Engineer: The surface this antibody Fv covers is a patch of loops and adjoining strands on an FHA domain-containing protein from Comamonas.

The target sequence: MAKDILVKDKKRLSLHTWSVEEGFSTIGRDPGSRFMLDHPSVSRSHGAFFLRERAGVLTIEDHGSTNGTLVNGVPVKRKILFAGDVVQIGDFQLYILQGSAAQGQPGPALGSGRA

The starting antibody: VH: EVQLQQSGPELVKPGASVKMSCKASGYDFTSYDMHWVKQKPGQGLEWIGYIDPSLDTTKYNEKFKGKATLTSDKSSSTAYMELSSLTSEDSAVYYCARSSPLDYWGQGTLVTVSA VL: DIVMTQSPATLSVTPGDRVSLSCRASQSILHVLHWYRQKSHESPRLLIKYASQRESGIPSRFSGSGSGSDFTLSINSVEPEDVGVYYCQNHYDGRITFGSGTKLEIK

Computed backbone of the complex, before any changes:
Amino acid sequence: MAKDILVKDKKRLSLHTWSVEEGFSTIGRDPGSRFMLDHPSVSRSHGAFFLRERAGVLTIEDHGSTNGTLVNGVPVKRKILFAGDVVQIGDFQLYILQGSAAQGQPGPALGSGRA
Amino acid sequence: EVQLQQSGPELVKPGASVKMSCKASGYDFTSYDMHWVKQKPGQGLEWIGYIDPSLDTTKYNEKFKGKATLTSDKSSSTAYMELSSLTSEDSAVYYCARSSPLDYWGQGTLVTVSA
Amino acid sequence: DIVMTQSPATLSVTPGDRVSLSCRASQSILHVLHWYRQKSHESPRLLIKYASQRESGIPSRFSGSGSGSDFTLSINSVEPEDVGVYYCQNHYDGRITFGSGTKLEIK
Repeated sequence: MAKDILVKDKKRLSLHTWSVEEGFSTIGRDPGSRFMLDHPSVSRSHGAFFLRERAGVLTIEDHGSTNGTLVNGVPVKRKILFAGDVVQIGDFQLYILQGSAAQGQPGPALGSGRA
Repeated sequence: EVQLQQSGPELVKPGASVKMSCKASGYDFTSYDMHWVKQKPGQGLEWIGYIDPSLDTTKYNEKFKGKATLTSDKSSSTAYMELSSLTSEDSAVYYCARSSPLDYWGQGTLVTVSA
Repeated sequence: DIVMTQSPATLSVTPGDRVSLSCRASQSILHVLHWYRQKSHESPRLLIKYASQRESGIPSRFSGSGSGSDFTLSINSVEPEDVGVYYCQNHYDGRITFGSGTKLEIK
């Protein structure tokens, strides 16, 4: 079904939750982005999540953004994400949470371990 | 309805400059980049560059640096491109297109450089 | 620059045929590949975005697939209105490059 992501704005301590669904979901400052981050530190077409829910695989892509995309402090072009990972896009931190849908994952994340 | 209305055809002499316009309507002009694309008769598409109207920043294909200058006017929701030092190689149709991706295109401006 | 290579250059078909158009990037562009059709004397029209997402208003006979460096546009039953030149477009890294196009024509 979905993978929950806690979104934190570094400057404002504001918290939001995104639910990533099966398939390709764009991230960017562009109003057409599935996950809009309306801040100059974010590129209009910054990147995307790609979720294969039955396999339990969530991937982050950076689409050649100006400020890059970091996973746990390391710049990436593409990386598989796991619960506990932190993605930085501009002034935002995206905390990868345990998904609420368990189709490709056993009960609490213990059985899947990495998805 | 999103519309991009371009200025009419231009017949110009080698060595001159030409400035064409792309008037946007039906959306928030400053929320999207405006791209420019060249197409010589019977040939493919070639990217020139873009302008971000909100920041007045530009990015150019290296081939067109020094040839094309991109500007915009927020108050009239109009993007402009100026081509300098024209030669017969600049004879083409020039499109503006809203990104991202290029989902709406202007009708094109024909530039003919004739000795 | 990322070079986009399209094949075939021309594709002559009969209405109802299933066709596939190939687009290859000189390096990985992940999913940042878009497809356009340009009919004679018209501006290009967006068909498929991010390799596989059909733009609103595009008939379901159009589909896109691929990621990384190899991409395919498929038309599962060609109609006469599909005549035109099809371009793939890279937008990875904030830069745009277009393929040379595939001309689709009716026999």

How do they meet?

Analyst: Every structure and binding effect here is computed, not measured. Numbering is sequential along each chain; antibody residues carry VH or VL, and unprefixed residues are the target's. VH surrounds R44 and reaches R29, D30 and P31. VL covers strand residues F24, T26, E61 and R78, plus loop residues S45, H63 and G64.

Engineer: The first step is VL V32I/D93K. VL V32 rests on H63, while VL D93 touches G64 and shares a backbone hydrogen bond with H63. What happens?

Analyst: A large predicted loss, with no reliable placement of the antibody. Crowding near H63 or the reversed charge could be responsible.

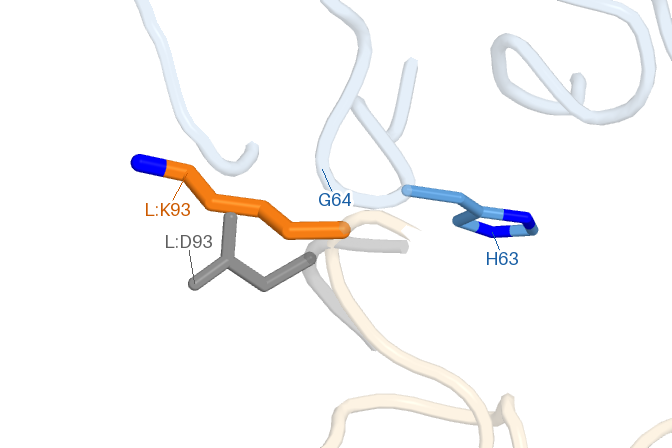
VL D93K near H63 and G64, with the old side chain gray, the new one orange and target residues blue. The close-ups each come from a single predicted structure, whose polar contacts are dashed; only those that persist from model to model count as bonds in the text.

Engineer: What about VH S99N/S100L? Both serines graze D30, and VH S100 also grazes S45.

Analyst: The calculation strongly disfavors it. The binding geometry is uncertain, and such faint original contacts don't explain why.

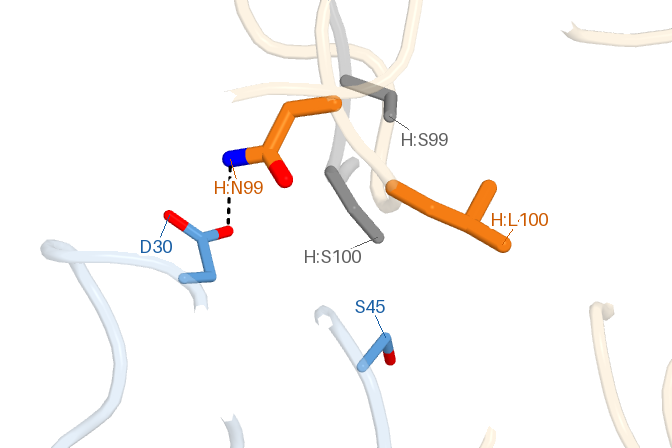
VH S99N/S100L with D30 and S45.

Engineer: Next is VH T30Q with VL H31I. VH T30 hydrogen-bonds to R44 through its backbone; VL H31 touches F24 and E61, hydrogen-bonding to the latter.

Analyst: Predicted affinity decreases sharply, and no dependable pose emerges. Isoleucine cannot keep the bond to E61, a plausible cause, though either substitution may contribute.

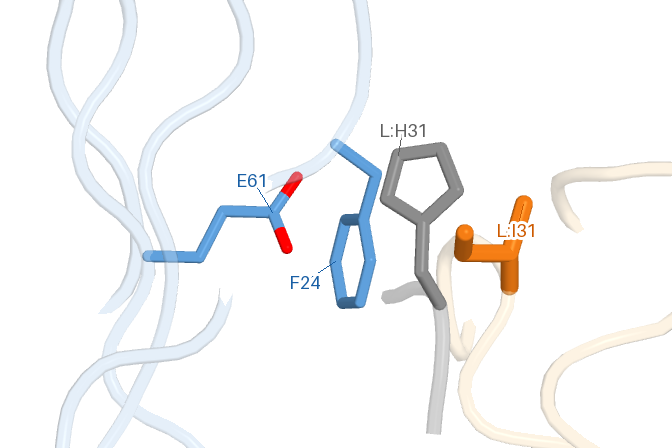
VL H31I beside F24 and E61.

Engineer: And VH S31Y with VL D93R? VH S31 lies against P31, its backbone bonded to R44, and VL D93 meets H63 and G64.

Analyst: Far less likely to bind, by the model, which cannot place it confidently. Both new side chains may be too bulky where the backbone approaches the target.

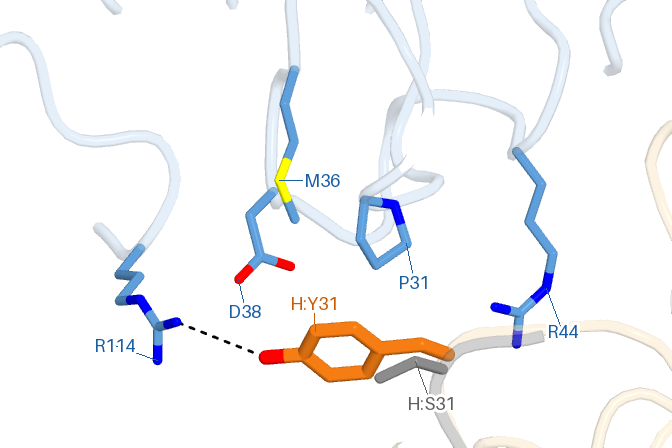
VH S31Y with target residues including P31 and R44.

Engineer: How does VL L30F/D93G fare? VL L30 leans on E61 and R78, and the aspartate by H63 and G64 changes again.

Analyst: It is a predicted gain and becomes the parent sequence, the base for further substitutions. VL F30 keeps both contacts and reaches K77. VL G93 retains the backbone bond to H63, while VL Y92 takes over touching G64. The ring may cover more of the long lysine and arginine side chains, and glycine may ease the fit, but their contributions can't be separated.

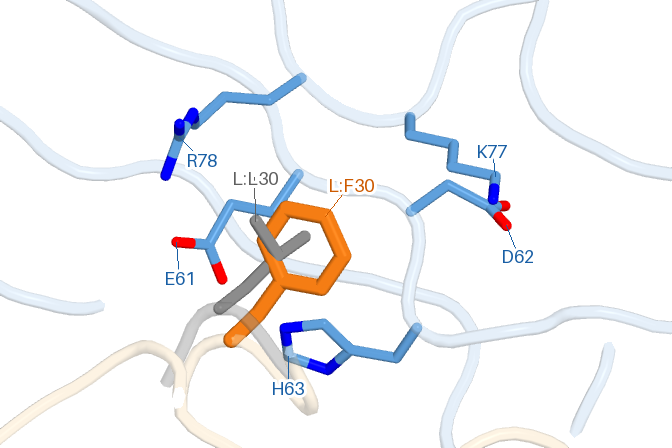
VL L30F among E61, D62, H63, K77 and R78.

Engineer: Now VL V32A/Y50I. Both old residues touch H63, and VL Y50 also covers F24 and T26 and hydrogen-bonds to S45.

Analyst: The predicted effect is strongly negative, leaving no trustworthy complex. Shrinking both side chains probably removes support around H63 and F24.

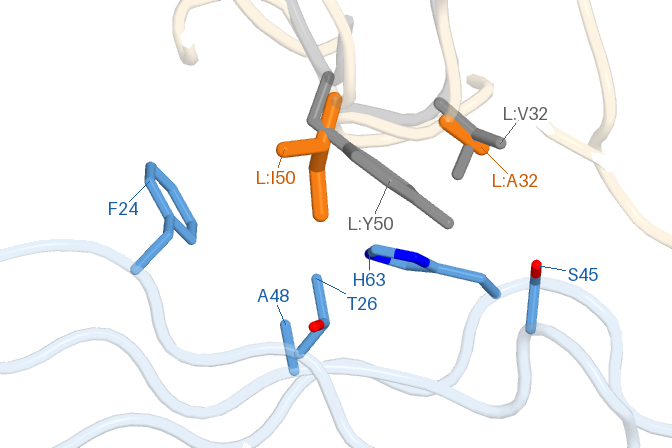
VL V32A/Y50I with F24, T26, S45 and H63.

Engineer: What of VH S31L with VL Q53L/G93Y? VH S31 meets P31 and R44, VL Q53 bonds to the F24 backbone, and VL G93 to the H63 backbone.

Analyst: A steep predicted loss, with the pose unresolved. Leucine cannot replace the glutamine's hydrogen bond, and the other substitutions may crowd close backbone contacts.

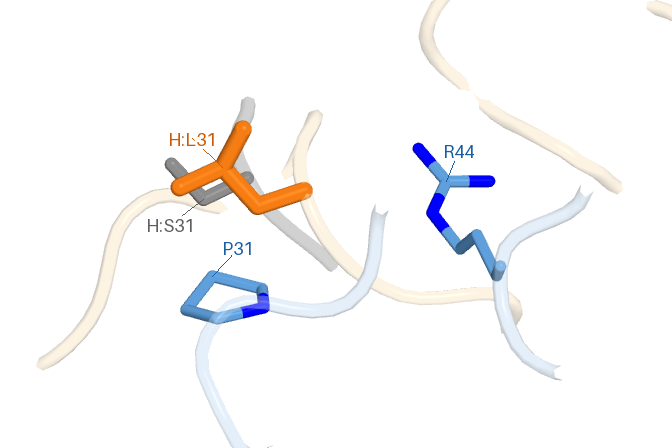
VH S31L beside P31 and R44.

Engineer: Then VH L55G with VL Y92I? In the parent sequence, VH L55 touches P40, and VL Y92 lies over H63 and G64.

Analyst: Predicted affinity decreases. VH G55 loses P40, and VL I92 keeps only H63. VH S100 gains a bond to S45, but VH S54 releases R44 and VL Y50 leaves H63. The smaller side chains probably fill the interface less well.

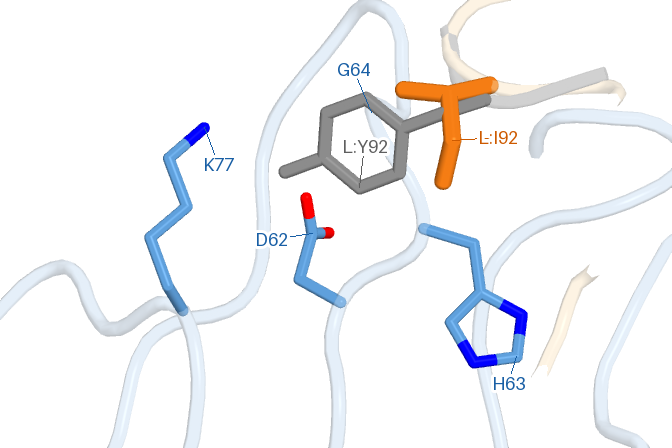
VL Y92I with D62, H63, G64 and K77.

Engineer: Consider VL H31K/Y50H/Q53K. The old residues all contact F24, and hydrogen-bond respectively to E61, S45 and the F24 backbone.

Analyst: This is heavily disfavored by the calculation. Those hydrogen bonds vanish, as does the one from VH S54 to R44, although some contact with F24 survives and VL F30 reaches H63. VL K31 makes no salt bridge with E61, suggesting that geometry matters more here than opposite charge.

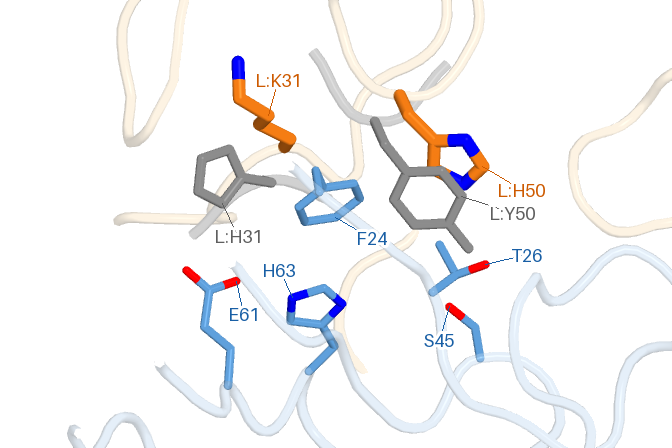
VL H31K/Y50H with F24, T26, S45, E61 and H63.

Engineer: What follows from VH S100N/P101Y? The serine brushes D30 and S45, and the proline has no lasting target contact.

Analyst: The predicted effect is positive, so both join the parent sequence. VH Y101 rests against D30 and hydrogen-bonds to it, while VH N100 only skims R44 and S45. VL H91 now touches and bonds to S45, though VL Y50 leaves H63. The added polar contacts plausibly account for the gain.

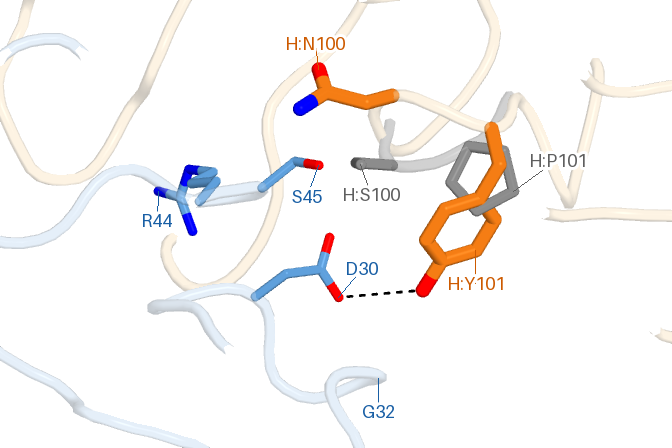
VH S100N/P101Y with D30, G32, R44 and S45.

Engineer: Take VH D52E/Y101H with VL F30V. VH D52 forms salt bridges with R29 and R44, VH Y101 holds D30, and VL F30 spans E61, K77 and R78.

Analyst: By the model, it is much less likely to bind. The bridges persist, but VH H101 loses D30 and VL V30 keeps only E61. Despite new contacts with G32 and R44, VH T30 and VH S31 lose their bonds to R44, and VH D33 sits near the like-charged D30. The damage seems spread over both chains.

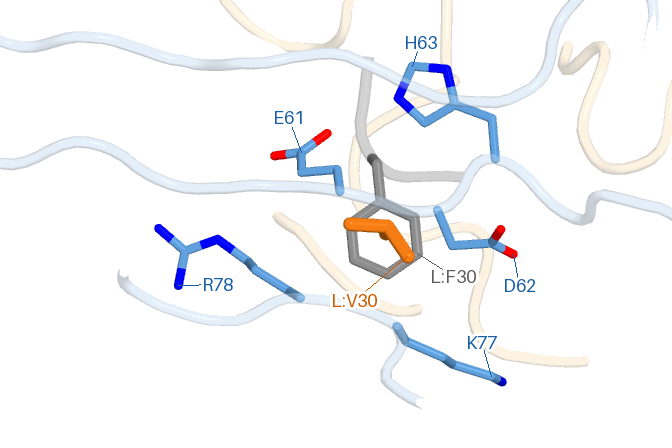
VL F30V among E61, D62, H63, K77 and R78.

Engineer: Suppose VH D52E, at those same arginines, comes with VL Y92F, over H63 and G64?

Analyst: That is a predicted loss. The bridges and ring contacts remain, and VH E52 also presses against R44, but VH L55 leaves P40 and VH Y101 fits less closely on D30. The longer acid may shift VH, though the missing hydroxyl could also matter.

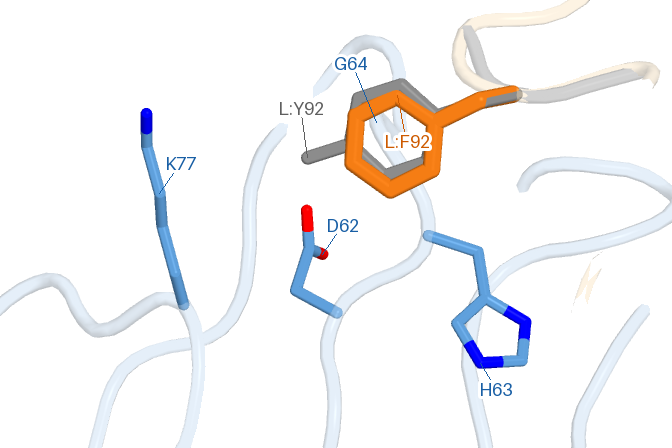
VL Y92F with D62, H63, G64 and K77.

Engineer: How about VH D33N with VL A51V/G94E? VH D33 lies against R44 in a salt bridge; neither VL residue steadily touches the target.

Analyst: Predicted affinity increases, and this becomes the parent sequence. VH N33 stays against R44 with a hydrogen bond, VL E94 bonds to the backbone of R44 and S45, and VL V51 makes no steady contact. S45 gains a bond from VH N100 and loses that from VL Y50, while VH Y101 keeps only its hydrogen bond to D30. The glutamate may anchor the loop, and asparagine may ease repulsion near D30, but neither is tested alone.

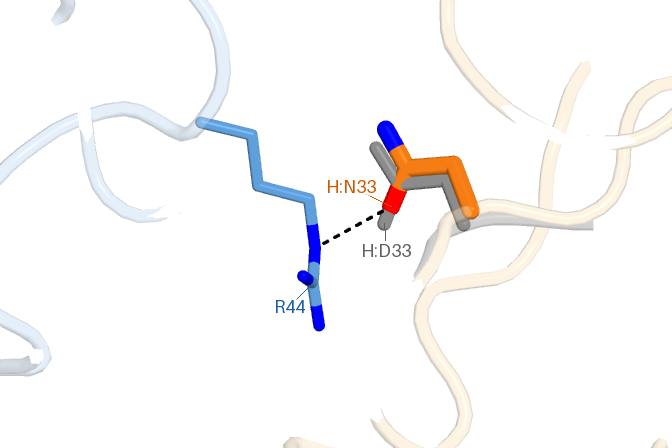
VH D33N beside R44.

Engineer: And VH Y101F with VL E94D? The tyrosine bonds to D30, the glutamate to the backbone of R44 and S45.

Analyst: The calculation disfavors the pair. VH F101 merely grazes D30, and VL D94 brushes S43, S45 and T66. Phenylalanine lacks the bonding hydroxyl, and aspartate is probably too short.

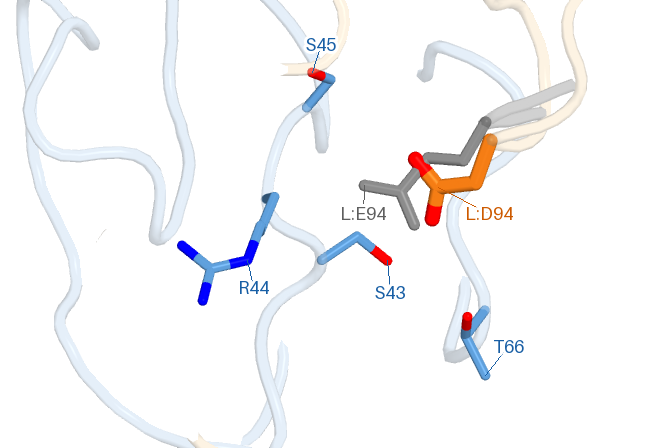
VL E94D with S43, R44, S45 and T66.

Engineer: What about VH S31V/Y32Q with VL E94Y? VH S31 meets P31 and R44, VH Y32 covers D30 and P31, and VL E94 holds the backbone of R44 and S45.

Analyst: The predicted loss is large. VH V31 keeps the serine's contacts, VH Q32 bonds to D30, and VL Y94 bonds to S43 and the R44 backbone. However, the ring over P31, the bond to the S45 backbone and the snug fit of VH N33 on R44 are gone, which may outweigh the new bonds.

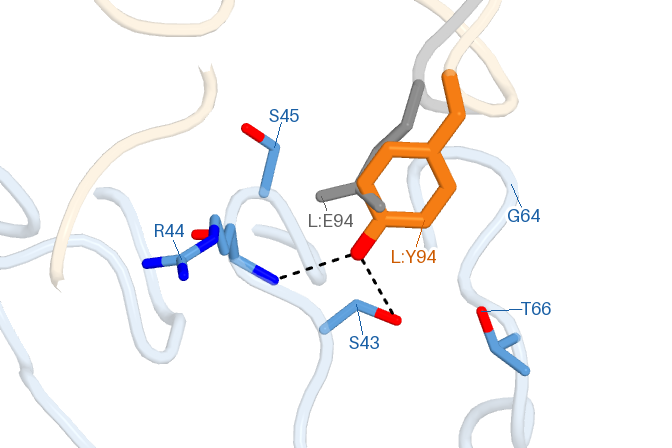
VL E94Y with S43, R44, S45, G64 and T66.

Engineer: Which design comes out best overall?

Analyst: The one carrying VH D33N/S100N/P101Y and VL L30F/A51V/D93G/G94E. By the model, it is far more likely to bind than the start, and its interface is confidently predicted.

Its sequence: VH: EVQLQQSGPELVKPGASVKMSCKASGYDFTSYNMHWVKQKPGQGLEWIGYIDPSLDTTKYNEKFKGKATLTSDKSSSTAYMELSSLTSEDSAVYYCARSNYLDYWGQGTLVTVSA VL: DIVMTQSPATLSVTPGDRVSLSCRASQSIFHVLHWYRQKSHESPRLLIKYVSQRESGIPSRFSGSGSGSDFTLSINSVEPEDVGVYYCQNHYGERITFGSGTKLEIK

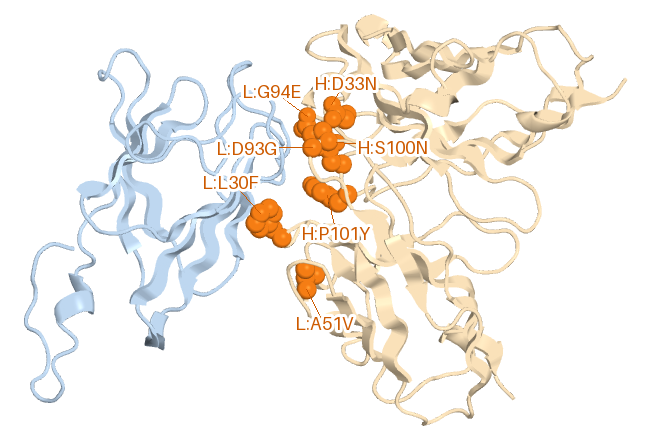
The whole final complex, target pale blue and binder pale orange, with side chains that differ from the start as orange spheres.

Engineer: So what does this target want from a binder?

Analyst: The predictions favor a polar surround for R44: aspartate at VH 52, also bridging to R29, plus VH N33, VH S54 and the backbones of VH T30 and VH S31. They favor glutamate's reach at VL 94, hydrogen bonds to S45 from VH N100 and VL H91, and tyrosines at VH 32 and VH 101 by D30. Across the strands and H63, they favor rings at VL F30, VL H31, VL Y50 and VL Y92, with glycine at VL 93.

The substitutions come in groups, so single-position advice is inference. Still, the predictions disfavor bulk at VH 31 or VL 93, a longer acid at VH 52, smaller replacements for those rings, and removing the hydrogen-bond partners of E61, D30 or the F24 backbone.